The starting design is a 126-residue nanobody (VHH) directed at a peptidase S9 prolyl oligopeptidase catalytic domain-containing protein from Mucoraceae. The target sequence may cover only one domain of that protein. All structures and binding outcomes here come from computation, and none has been measured.

Target: MIPRNILKTANSKLTFAYRAPPTATAAVTVCFIPGFRSDFTASNKADYIFEFAVEHQLGFLSWNHSRHGSVVDWYRDGLELIEKHPVDYIVGASMGLWIALLISRAVPVKGIVGIGGGVDFTERWLREQVPSECLSDRENVWRKPSAYDGSGYYDIRIDFLLNSRPALLLTKPQAVFKCPQVQLIHGANDYDAPIDTARQLYKYLLKHRVGKVSLIEVVDGDHRLSRSQDLALVGQTLQNIIAF

Starting design: DVQLVESGGGLVQAGGSLRVSCAASGRISLAAAMGWFRQAPGKEREFVAAITSYRSRTYYADSVKGRFTISRDSAKNTVYLQMNSLKPEDTAVYYCAAADNSDKELITNPSYMDYWGQGTQVTVSS

Residues are numbered sequentially along each chain, without an antibody numbering scheme. The binder's CDR1 lies against helical parts of the target: L30 packs on V72, Y75, P166 and A167, A32 rests on A106, and the backbone of S29 hydrogen-bonds to R76. In CDR2, Y54 lies against target E83, V107 and P108.

CDR3 reaches the target's loops. Binder D100 and D114 form salt bridges with K172, Y112 touches Q174, and N101, D103 and L106 gather around V176, with N101 hydrogen-bonding to its backbone. Binder S102 hydrogen-bonds to K178 and to the backbone of R105 and A106. Each round makes substitutions in the template, the best design so far, and is compared with it.

## Round 1: I28F/L30F

Swapped into the template, I28F/L30F is predicted to impair binding severely. In CDR1, I28 has no steady contact with the target, while L30 sits among target V72, Y75, P166 and A167. The variant has no reliable pose. A rigid phenyl ring may fit poorly where leucine does, but the two substitutions cannot be separated, and neither is kept.

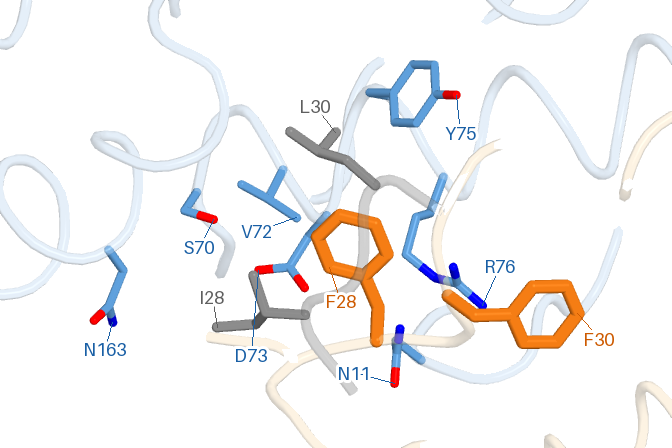
Binder I28F/L30F laid onto the template's pose near target V72, Y75 and R76, with old side chains gray, new ones orange and target residues blue. Dashes in these pictures mark polar contacts in a single prediction; the text goes by what most predictions agree on, which may be fewer bonds.

## Round 2: R27D/S111F

The modelled complex with R27D/S111F is likely far looser than with the template. Neither R27 in CDR1 nor S111 in CDR3 touches the target steadily, so the contacts do not explain why the variant fails to settle into a clear pose. The template is unchanged.

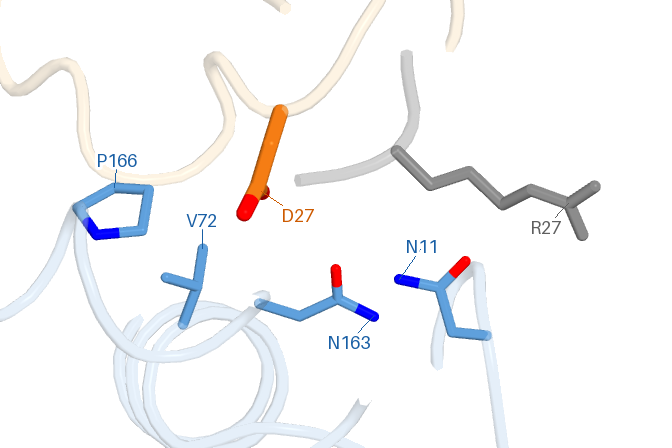
Binder R27D laid onto the template's pose, with target N11, V72, N163 and P166.

## Round 3: S29D

In the prediction, the S29D mutant looks like a step backward. Binder S29 hydrogen-bonds to target R76 through its backbone. Aspartate could in principle pair with that arginine, but the model finds no dependable placement for the variant. A nearby opposite charge is evidently not enough, and serine stays.

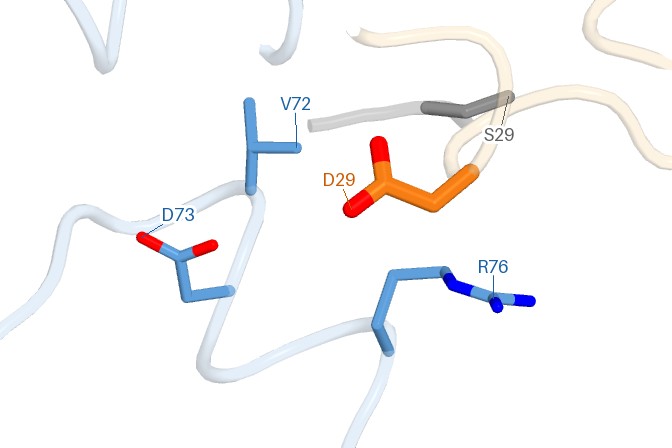
Binder S29D, with target V72, D73 and R76.

## Round 4: L30F/S53D

The L30F/S53D variant shows much poorer predicted binding. L30 again gives up its place in the target's nonpolar patch, and S53 in CDR2, which only grazes target E83, becomes an acid that could repel it. The resulting pose is uncertain. Both variants containing L30F fare badly, which casts suspicion on the ring without isolating its effect. Neither substitution is retained.

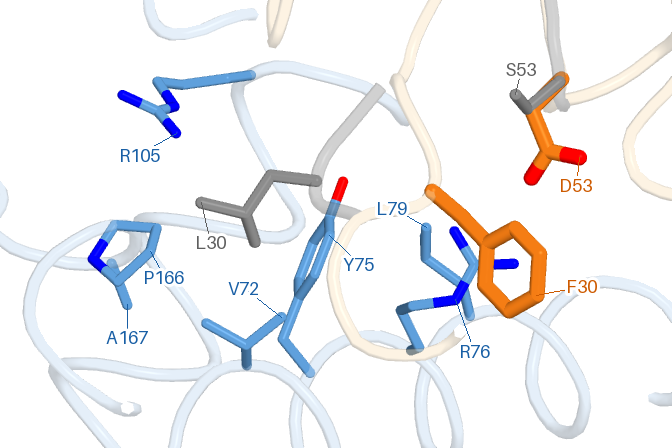
Binder L30F/S53D laid onto the template's pose, with target residues including V72, Y75, L79 and P166.

## Round 5: I28D

In the I28D variant, predicted recognition of the target is better. Where I28 has no lasting contact, D28 packs on target P166, and binder L30 gains a contact with target L102. No salt bridge appears, so the benefit may come from a polar residue suiting this edge of the site and letting CDR1 settle more closely. I28D joins the template.

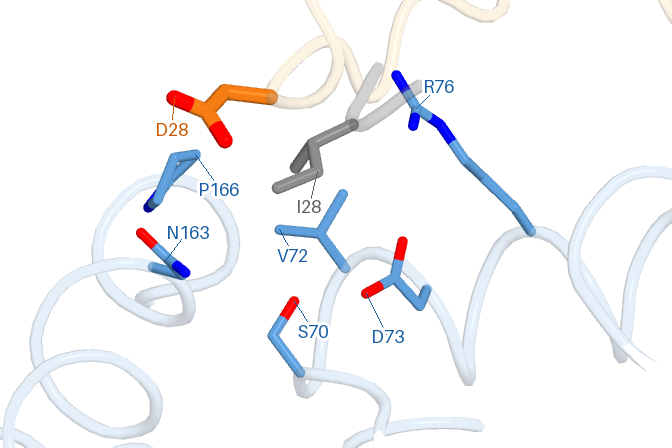
Binder I28D, with target residues including V72, R76, N163 and P166.

## Round 6: D28T/N101D

Per the model, D28T/N101D probably impairs recognition greatly. In the template, D28 rests on target P166, while N101 in CDR3 packs on target R105 and hydrogen-bonds to the backbone of V176. The variant cannot be placed with confidence. Aspartate lacks the hydrogen-bond donor of asparagine's amide, which may matter here, although the branched threonine could also be responsible. The pair is dropped.

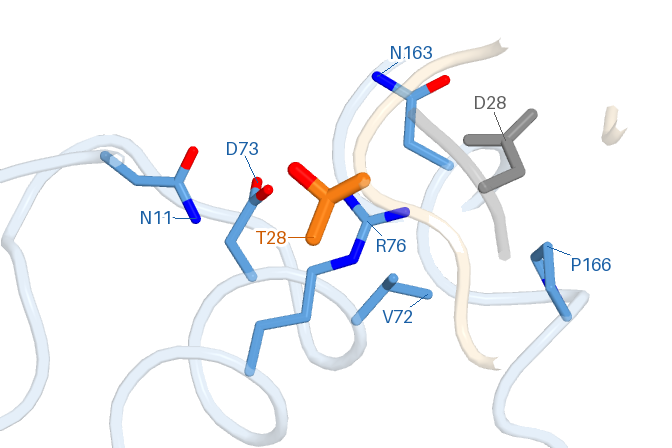
Binder D28T laid onto the template's pose, with target residues including V72, N163 and P166.

## Round 7: S29Y

Introduced into the template, S29Y is expected to weaken binding sharply. The template's backbone hydrogen bond from position 29 to target R76 gives way to a complex with no well-defined pose. With aspartate also unfavorable, the inference is that this part of CDR1 prefers a small, neutral side chain. S29 remains.

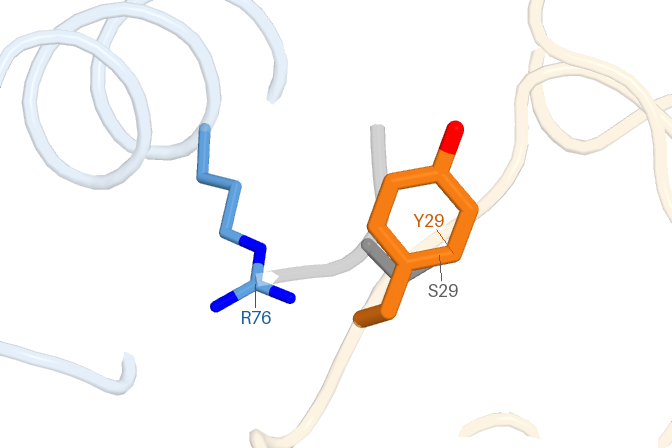
Binder S29Y laid onto the template's pose beside target R76.

## Round 8: D28N/K104E

The predicted complex with D28N/K104E is likely about as tight as with the template. N28 keeps the packing on target P166 and adds N163, while binder L30 loses its contact with L102. Position 104 in CDR3 has no steady contact as either lysine or glutamate. Unless the substitutions offset each other, position 28 does not need a negative charge, and a polar residue of similar shape serves. The template keeps D28 and K104.

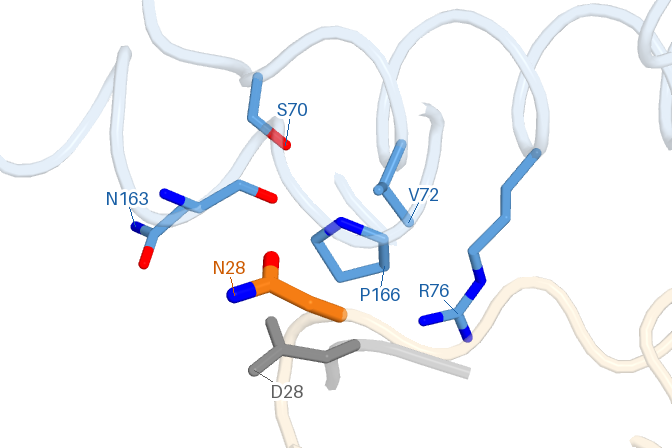
Binder D28N, with target residues including V72, N163 and P166.

## Round 9: Y54K

As modelled, the Y54K mutant looks like a large step backward. The CDR2 tyrosine packs on target E83, V107 and P108, and with lysine there is no trustworthy pose. Although lysine could pair with E83, a flexible, charged chain probably cannot replace a broad ring on this partly nonpolar surface. Y54 is kept.

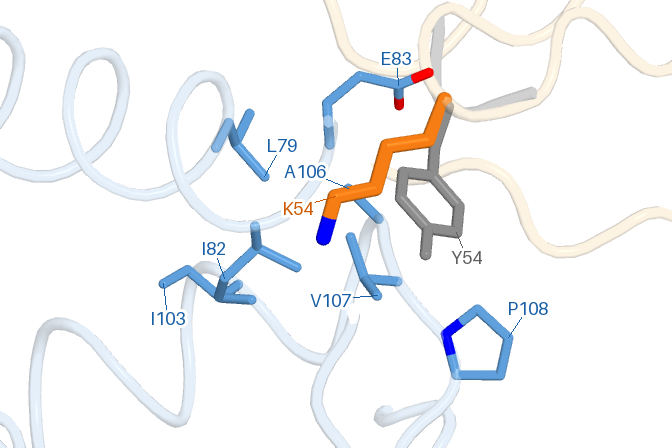
Binder Y54K laid onto the template's pose, with target residues including L79, E83, V107 and P108.

## Round 10: N101G

The N101G variant shows far poorer computed binding. Glycine removes the side chain that packs on target R105 and hydrogen-bonds to the V176 backbone, and the binder's placement becomes uncertain. This single substitution shows that N101 matters in the template, plausibly through those contacts and by limiting the flexibility of CDR3. Asparagine stays.

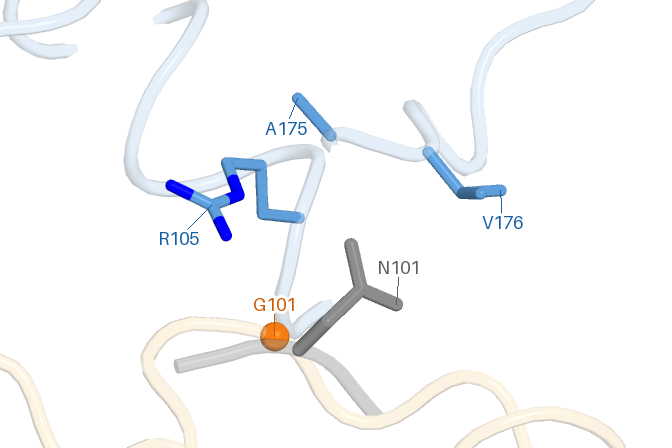
Binder N101G, with target R105, A175 and V176.

## Round 11: S29K

With S29K, recognition of the target is predicted to be poorer. K29 packs on target R76 in place of the backbone hydrogen bond made by S29. Next door, binder L30 loses its backbone hydrogen bond to Y75 and its packing on L102. A long, positive side chain beside the arginine may shift CDR1 out of position. Acidic, aromatic and basic replacements all fall short of serine, which is retained.

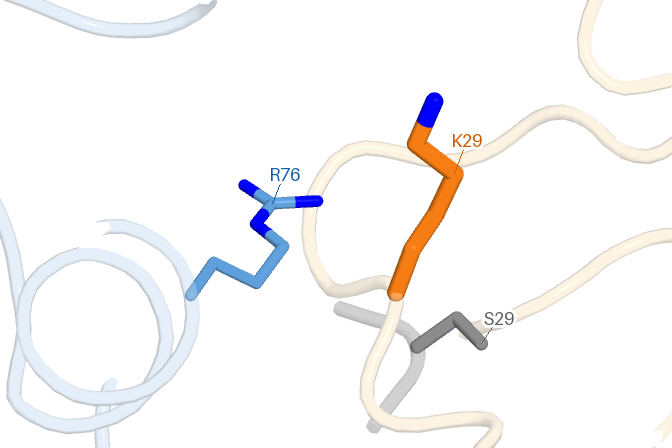
Binder S29K beside target R76.

## Round 12: A32F/L106Y

The model suggests that A32F/L106Y greatly impairs recognition. A32 in CDR1 meets target A106, and L106 in CDR3 packs on target V176. With aromatic rings at both positions, no reliable pose emerges. Crowding is a reasonable explanation, especially where two alanines meet, but either substitution could be responsible. Both are set aside.

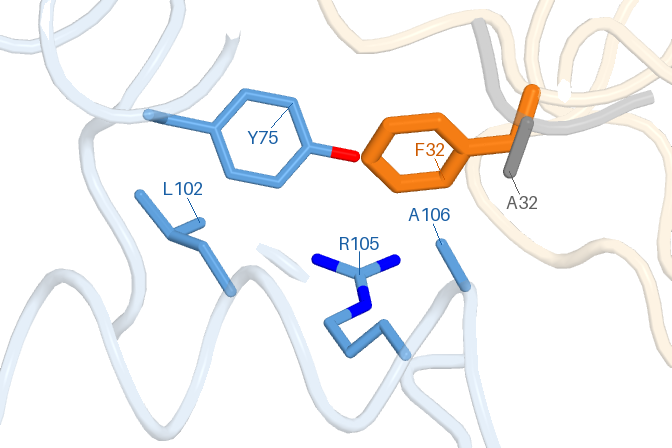
Binder A32F, with target Y75, L102, R105 and A106.

## Round 13: R27Q/N101G

Placed in the template, R27Q/N101G lowers predicted binding. R27 forms a salt bridge with target D73 in the current template, whereas Q27 makes a backbone hydrogen bond to R76. G101 only brushes target R105 and loses the bond to V176. Hydrogen bonds from binder L30 to Y75, and from binder D100 and S102 to R105, are also lost.

The decline is milder than with N101G alone, so R27Q may partly compensate, although the contacts do not make clear how. The template is unchanged.

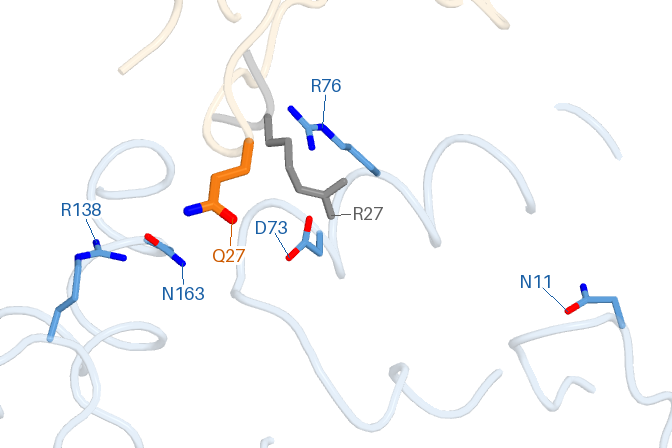
Binder R27Q, with target residues including D73, R76 and N163.

## Round 14: R57S/D114R

The complex with R57S/D114R is likely tighter than with the template, according to the prediction. Position 57 in CDR2 has no steady contact before or after. In CDR3, D114 forms a salt bridge with target K172, whereas R114 packs against that lysine despite their like charges. Binder D100 also loses its packing and salt bridge with K172, and L30 loses its contact with target L102.

The new contacts lie in CDR2, where Y54 reaches target I82 and R55 forms backbone-mediated hydrogen bonds with E83. A closer fit there may outweigh the lost salt bridges, although neither substitution can be credited alone. Both enter the template.

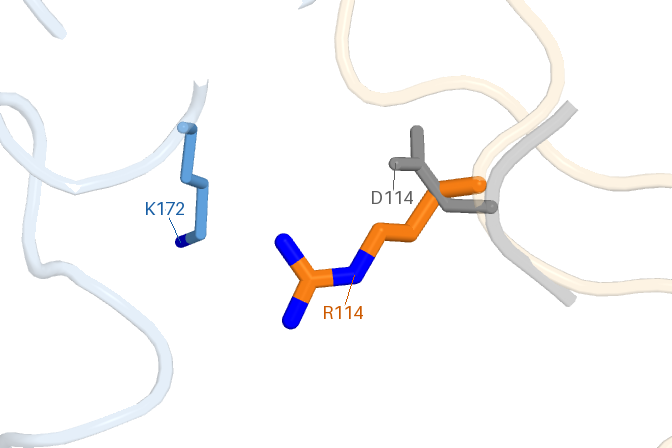
Binder D114R beside target K172.

## Round 15: A31I/S53L

In the model, the A31I/S53L mutant looks like an improvement. A31 in CDR1 has no steady contact, and I31 only grazes target Y75. In CDR2, S53 lightly touches target E83, while L53 makes no lasting contact.

The larger changes involve other binder residues. Y54 moves from target I82 and E83 onto L79, R55 packs on P86, and S102 gains a hydrogen bond to K178, while S29 loses its bond to R76. The new nonpolar side chains may act indirectly by shaping the loops, but their contributions are not separated. Both are carried forward.

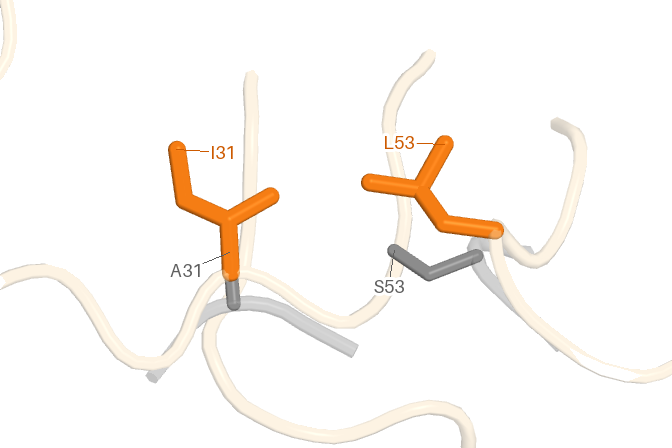
Binder A31I/S53L, with no target residue close enough to be drawn.

## The resulting design

The best design overall carries I28D/A31I/S53L/R57S/D114R. It is predicted to bind far better than the starting design, and its interface is modelled with confidence.

Final design: DVQLVESGGGLVQAGGSLRVSCAASGRDSLIAAMGWFRQAPGKEREFVAAITLYRSSTYYADSVKGRFTISRDSAKNTVYLQMNSLKPEDTAVYYCAAADNSDKELITNPSYMRYWGQGTQVTVSS

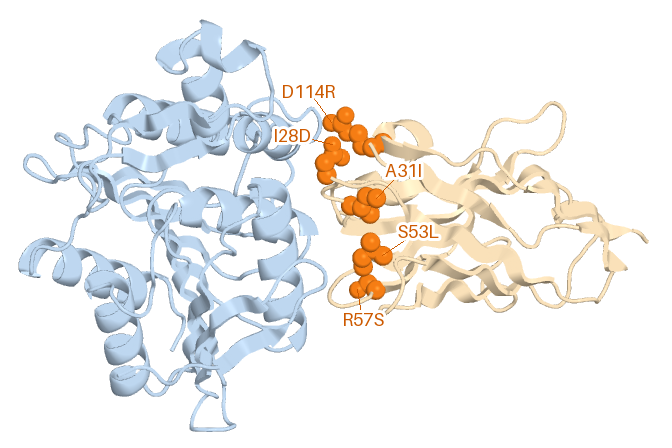
The whole final complex, with the target pale blue, the binder pale orange and the side chains that differ from the start as orange spheres.

## What the target wants

The predictions favor a binder that covers the target's nonpolar helical surface and hydrogen-bonds to the backbone nearby. In CDR1, L30 supplies an aliphatic side chain for target V72, Y75, L102, P166 and A167, and the small A32 meets A106. In CDR2, position 54 favors tyrosine over lysine and finishes on target L79, while R55 engages E83, P86 and V107.

In CDR3, the favored pattern is an asparagine at 101 for the backbone of target V176 and a small, polar S102 for R105, A106 and K178. The backbone of binder D100 also bonds to R105, and D103, L106 and Y112 cover the loop bearing target Q174 and V176. Several of these positions are never varied, so their support comes from contacts alone.

Around this core, the predictions favor aspartate or perhaps asparagine at 28, serine at 29, and the pairs I31/L53 and S57/R114. They argue against glycine at 101, lysine at 54, and charged or bulky residues at 29. Added aromatic rings at 28, 30, 32, 106 and 111 also warrant caution, although each is tested only in combination. Charge pairing alone is a poor guide: placing an opposite charge near target R76 or E83 does not help, and predicted binding improves in a variant that gives up the salt bridges to K172.